Researcher: The target is a SUI1 domain-containing protein from Dinophyceae: MDFAGFEGGGGFDKSDADSNKVHIRMQQRNGRKSWTTVAGFPESVRLPKTGTVLAVDFDKILRALKKTFKTNGVLIKDAEHGSVIQLQGDIRKEVAEFLIEVTAIITKDKVMVHGA

The starting nanobody is: QVQLQESGGGSVQAGGSLRLSCVASGSLSSFLFLDWYRQAPGKQRELVAGIASDGDIDYGDFVKGRFTISRDNAKNTVYLQMDSLKPEDTAVYYCAALRYRTERPNRRYWGHGTQVTVSS

How does it sit?

Modeller: It lies across the target's strands. Binder Phe33 rests on target Gln27, Arg29 and Trp35, CDR2 also meets that tryptophan, and CDR3 reaches target Arg25 and Asp78. Numbering is sequential along each chain, not an antibody scheme. Every structure and outcome here is computed, and none comes from an assay.

Researcher: In the first step, do the binder changes p.Asp54Thr and p.Thr102Gly tighten its grip?

Modeller: Seemingly not; the predicted grip loosens. Thr54 trades aspartate's hydrogen bond to target Trp35 for broader packing, while Gly102 keeps the backbone bond to target Arg25. The pose shifts, and neither change can be blamed alone. The start remains the parent, the best design so far.

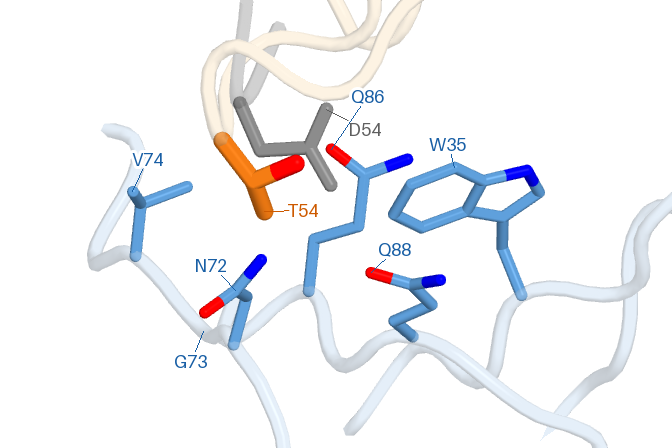
p.Asp54Thr near target Trp35 and Val74, with the old side chain gray, the new orange and target residues blue. Throughout, dashed lines are the polar contacts of just the one model drawn; some don't hold up in repeat predictions, and the text doesn't count them.

Researcher: How would you categorise p.Leu98Glu with p.Arg99Asn?

Modeller: Affinity-enhancing, by prediction, and both carry forward. Leucine only rested against target Gln27; Glu98 hydrogen-bonds to it and forms a salt bridge with target Arg29. That plausibly outweighs the bridges to target Asp78 and Glu80 that disappear with Arg99.

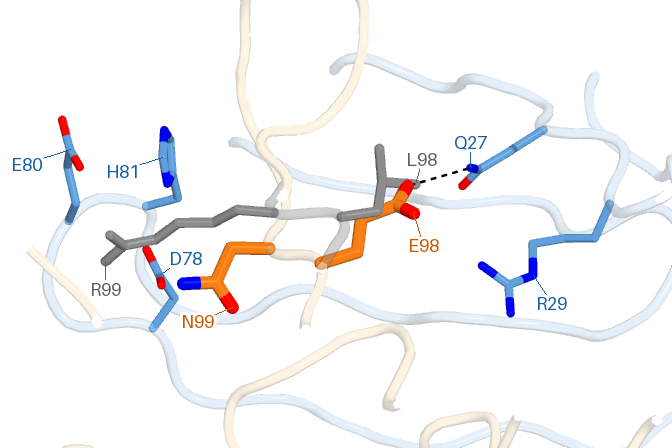
p.Leu98Glu and p.Arg99Asn with target Gln27, Arg29, Asp78 and Glu80.

Researcher: Do p.Asp35Glu, p.Asp58Pro, p.Glu98Gln and p.Arg108Tyr improve complementarity?

Modeller: No, predicted binding worsens sharply, and no reliable pose emerges. In the parent, Asp35 and Glu98 pair with target Arg29, and Asp58 with target Arg32. Lengthening one acid and removing the others may undo that charge matching.

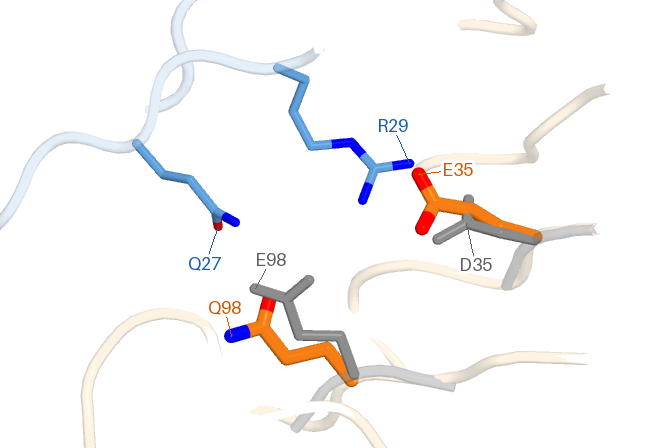
p.Glu98Gln and p.Asp35Glu overlaid on the parent's pose, near target Gln27 and Arg29.

Researcher: Should p.Leu32Phe, p.Asp54Glu, p.Tyr100Phe and p.Arg108Asp keep, gain or lose binding?

Modeller: They are likely to lose much of it, and the binder's placement becomes uncertain. Phenylalanine may crowd Leu32's spot against target Thr37, Ile76 and Gln86, and Phe100 lacks a hydroxyl for bonding to target Arg25. No single cause is isolated.

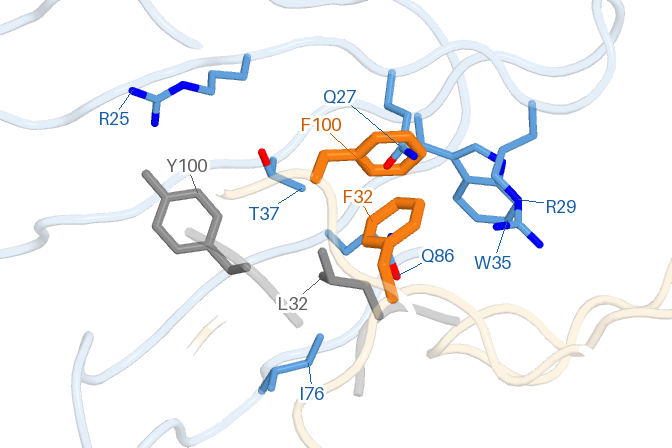
p.Tyr100Phe and p.Leu32Phe overlaid on the parent's pose, near target Arg25, Thr37 and Ile76.

Researcher: With p.Ser53Gly and p.Asn106Thr, is the binder stronger or weaker than the parent?

Modeller: Stronger, as modelled, so this becomes the parent. Serine's hydrogen bond to target Gln86 gives way to backbone bonds from Gly53 and Leu32, while Thr106 loses asparagine's bond to target Gln27. Glycine may let the backbone settle closer, though the changes are not separated.

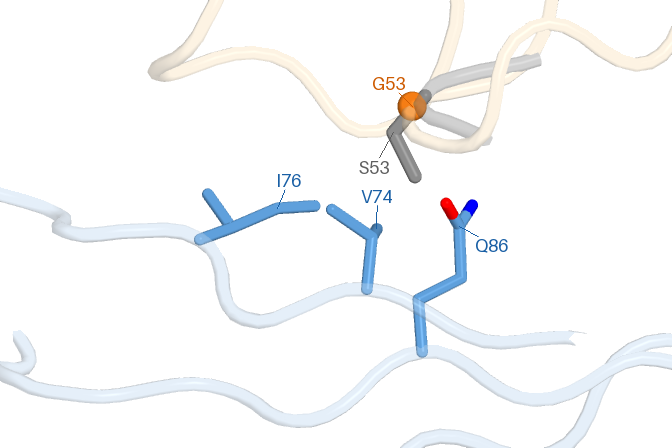
p.Ser53Gly beside target Val74, Ile76 and Gln86.

Researcher: Does adding p.Tyr100Glu and p.Glu103Gly make it hold more tightly?

Modeller: Seemingly not; the computed grip stays similar, and the parent stands. Glu100 keeps tyrosine's packing on target Ala39 and Val84 but loses the bond to target Arg25, which binder Arg104's backbone now engages, perhaps compensating. Position 103 hardly reaches the target either way.

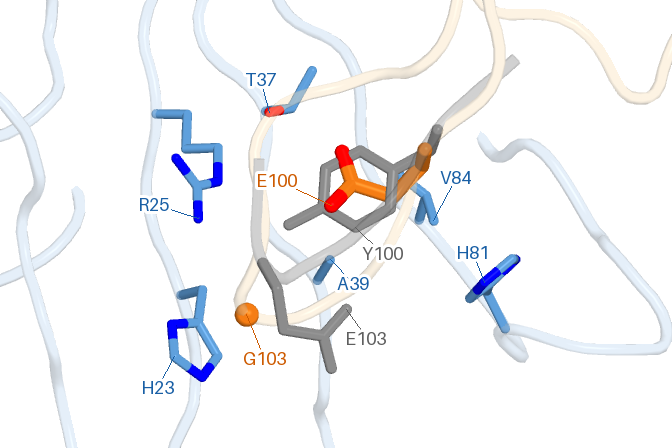
p.Tyr100Glu and p.Glu103Gly near target Arg25, Ala39 and Val84.

Researcher: Which category fits p.Leu32Ile, p.Asp54Val, p.Asp56Tyr and p.Asp58Tyr?

Modeller: Strongly affinity-reducing in the prediction, with no dependable pose. The parent's aspartates bond to target Gln88, Lys33 and Asn30 respectively. Bulkier, greasier replacements may suit that polar surface poorly, though Ile32 could contribute too.

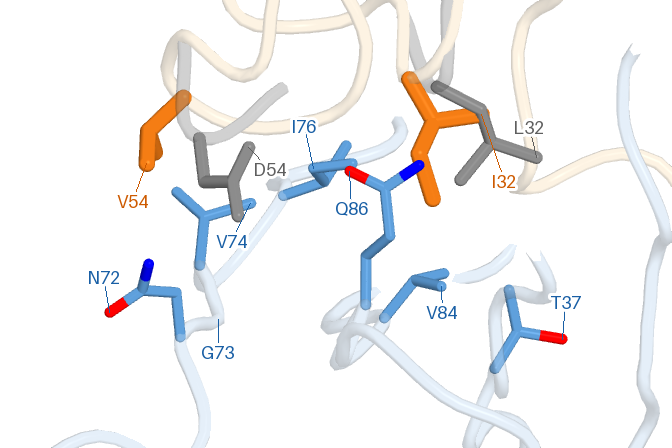
p.Asp54Val and p.Leu32Ile overlaid on the parent's pose, near target Val74, Ile76 and Gln86.

Researcher: Do p.Asp58Leu and p.Glu98Asp improve the fit?

Modeller: No, modelled binding is far worse. Leu58 cannot keep aspartate's hydrogen bond to target Asn30. Asp98 retains the charge yet loses the bonds to target Gln27 and Arg29, suggesting that glutamate's extra reach matters.

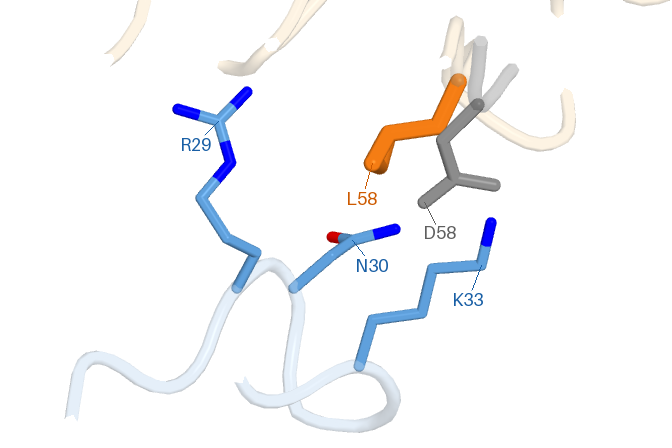
p.Asp58Leu near target Arg29, Asn30 and Lys33.

Researcher: What is expected of p.Asp54Thr, p.Asn99Arg, p.Thr102Gly and p.Glu103Gly?

Modeller: They are likely to gain binding, and all carry forward. Arg99 restores the salt bridge to target Asp78. Thr54 gives up aspartate's bond to target Gln88, but nestles against target Asn72 and Leu87 and bonds through its backbone to target Gln86. Binder Asp56 switches from target Lys33 to Asn72. Thr54 and Gly102 fared worse in the first step, so their value seems to depend on context, perhaps including Gly53.

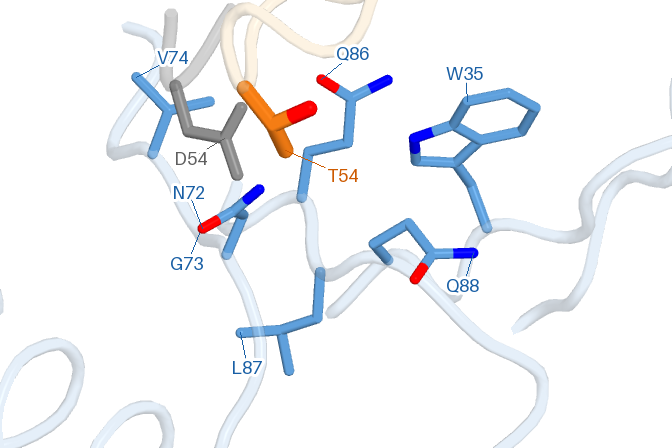
p.Asp54Thr among target Asn72, Gly73, Gln86 and Leu87.

Researcher: Do p.Ser29Leu, p.Leu32Val, p.Phe33Thr and p.Pro105Gln give a stronger or weaker binder?

Modeller: A much weaker one, by prediction. Val32 no longer packs against target Gln86, and Thr33 loses the ring's contact with target Gln27. The pose shifts and Glu98's bridge to target Arg29 breaks. Positions 29 and 105 keep similar contacts, so I suspect the smaller side chains at 32 and 33.

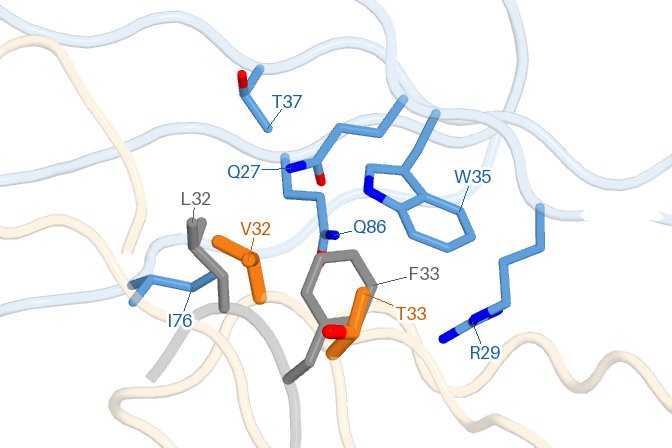
p.Leu32Val and p.Phe33Thr near target Gln27, Arg29, Trp35 and Gln86.

Researcher: Is the hold tighter with p.Asp56Asn and p.Arg104Lys?

Modeller: Seemingly not; it is predicted to loosen. Asn56 still bonds to target Asn72. Lys104, though positive, loses arginine's salt bridge and backbone bond with target Asp13, so charge alone may not secure that loop.

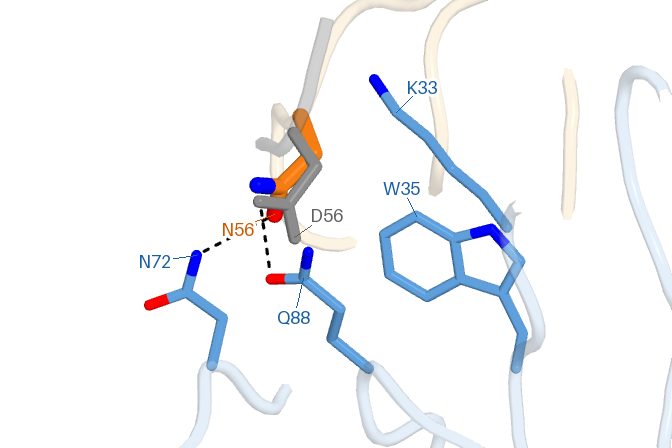
p.Asp56Asn near target Trp35, Asn72 and Gln88.

Researcher: How do you classify p.Phe31Ser with p.Phe33Val?

Modeller: As heavily affinity-reducing in the computation, without a trustworthy pose. Phe31 only grazes target Ile76, whereas Phe33 spans target Gln27, Arg29 and Trp35. Losing that broad ring is the likelier cause, though Phe31 might support the loop's shape.

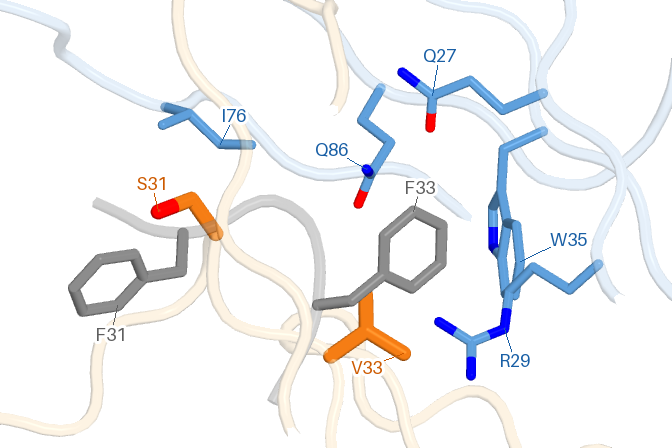
p.Phe33Val and p.Phe31Ser near target Gln27, Arg29, Trp35 and Ile76.

Researcher: Is complementarity better with p.Phe33Trp and p.Tyr100Arg?

Modeller: No, predicted binding worsens. Trp33 keeps the packing on target Arg29 and Trp35 and hydrogen-bonds to target Gln27. Arg100, however, puts positive charge beside target Arg25, where tyrosine offered a hydrogen bond. Repulsion is a plausible explanation.

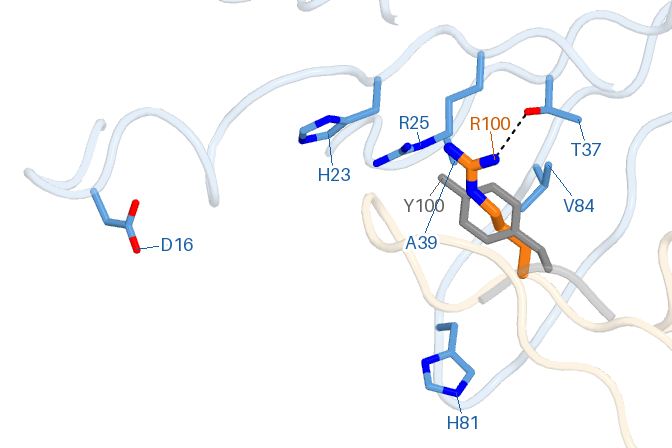
p.Tyr100Arg near target Arg25, Thr37, Ala39 and Val84.

Researcher: Would p.Asp56Pro and p.Arg99Asn keep, gain or lose binding?

Modeller: They are likely to lose a great deal, and no convincing pose appears. Proline cannot reproduce Asp56's bond to target Asn72 and may distort CDR2. Asparagine removes the charge facing target Asp78, but earlier parents tolerated it, so proline seems more suspect.

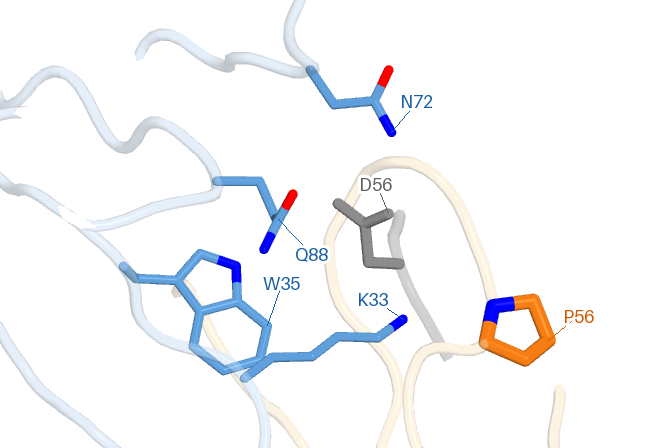
p.Asp56Pro overlaid on the parent's pose, near target Asn72 and Gln88.

Researcher: Stronger or weaker with p.Thr54Ile and p.Arg104Ser?

Modeller: Weaker, as computed. Ile54 adds packing on target Trp35 and Val74, but Asp56 leaves target Asn72 and Glu98 loses its salt bridge. Ser104 also abandons target Asp13. The extra packing apparently cannot cover these polar losses.

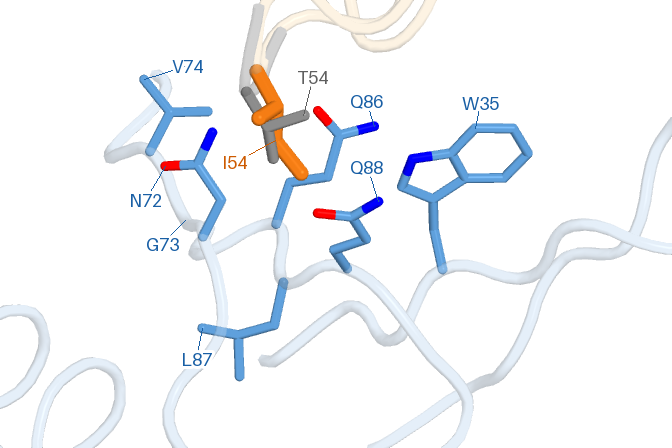
p.Thr54Ile among target Trp35, Asn72, Val74 and Gln86.

Researcher: Do p.Tyr100His and p.Arg108Ile strengthen the grip?

Modeller: Seemingly not; the modelled grip is similar, and the parent stays. The pose shifts, and His100 exchanges the bond to target Arg25 for bonds with target His81 and Gly82. Ile108 removes a positive charge near target Arg29 but makes no lasting contact. Gains and losses may cancel.

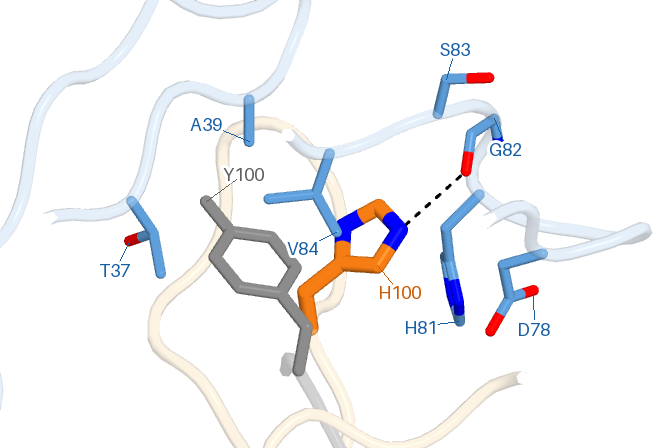
p.Tyr100His near target Asp78, His81, Gly82 and Val84.

Researcher: Which category fits p.Asp56Thr with p.Gly102Glu?

Modeller: Affinity-reducing, by prediction. Thr56 preserves the bond to target Asn72, while position 102 moves its backbone bond from target Arg25 to His81. That could cost something, but the contacts do not clearly explain the decline.

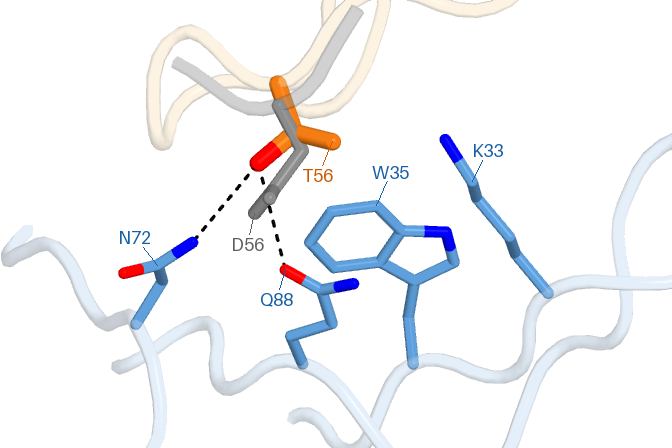
p.Asp56Thr near target Trp35, Asn72 and Gln88.

Researcher: Which design is best overall?

Modeller: The one from the ninth step: QVQLQESGGGSVQAGGSLRLSCVASGSLSSFLFLDWYRQAPGKQRELVAGIAGTGDIDYGDFVKGRFTISRDNAKNTVYLQMDSLKPEDTAVYYCAAERYRGGRPTRRYWGHGTQVTVSS

It carries p.Ser53Gly, p.Asp54Thr, p.Leu98Glu, p.Thr102Gly, p.Glu103Gly and p.Asn106Thr, with Arg99 restored. It is predicted to bind far better than the start, with a confidently modelled interface.

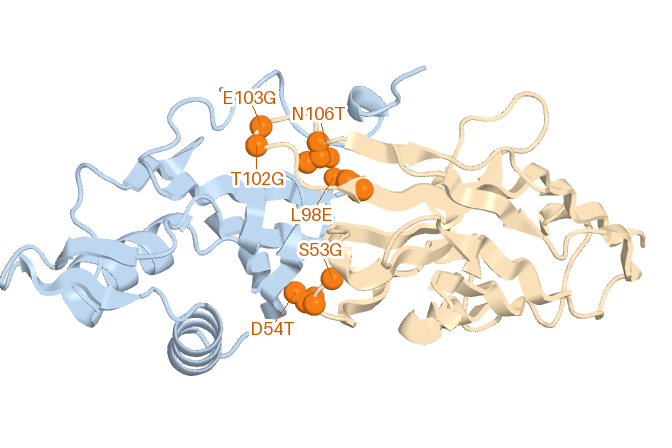
The final complex, target pale blue and binder pale orange, with side chains that differ from the start as orange spheres.

Researcher: What does this target want from a binder?

Modeller: The predictions favor acids around target Arg29, namely binder Asp35 and the longer Glu98, with an aromatic Phe33 alongside covering target Trp35. Near target Gln86 they favor Leu32 and a compact Gly53 and Thr54, all bonding through the backbone, with Asp56 facing target Asn72. In CDR3 they favor Arg99 for target Asp78, Arg104 for target Asp13, and Gly102's backbone against target Arg25. Position 100 seems more tolerant, with glutamate and histidine variants matching tyrosine.

They disfavor shrinking Phe33, shortening or neutralising Glu98, placing positive charge beside target Arg25, and replacing Asp56 or Asp58 with proline or bulky hydrophobic residues. Because the changes came in groups, each preference remains an inference.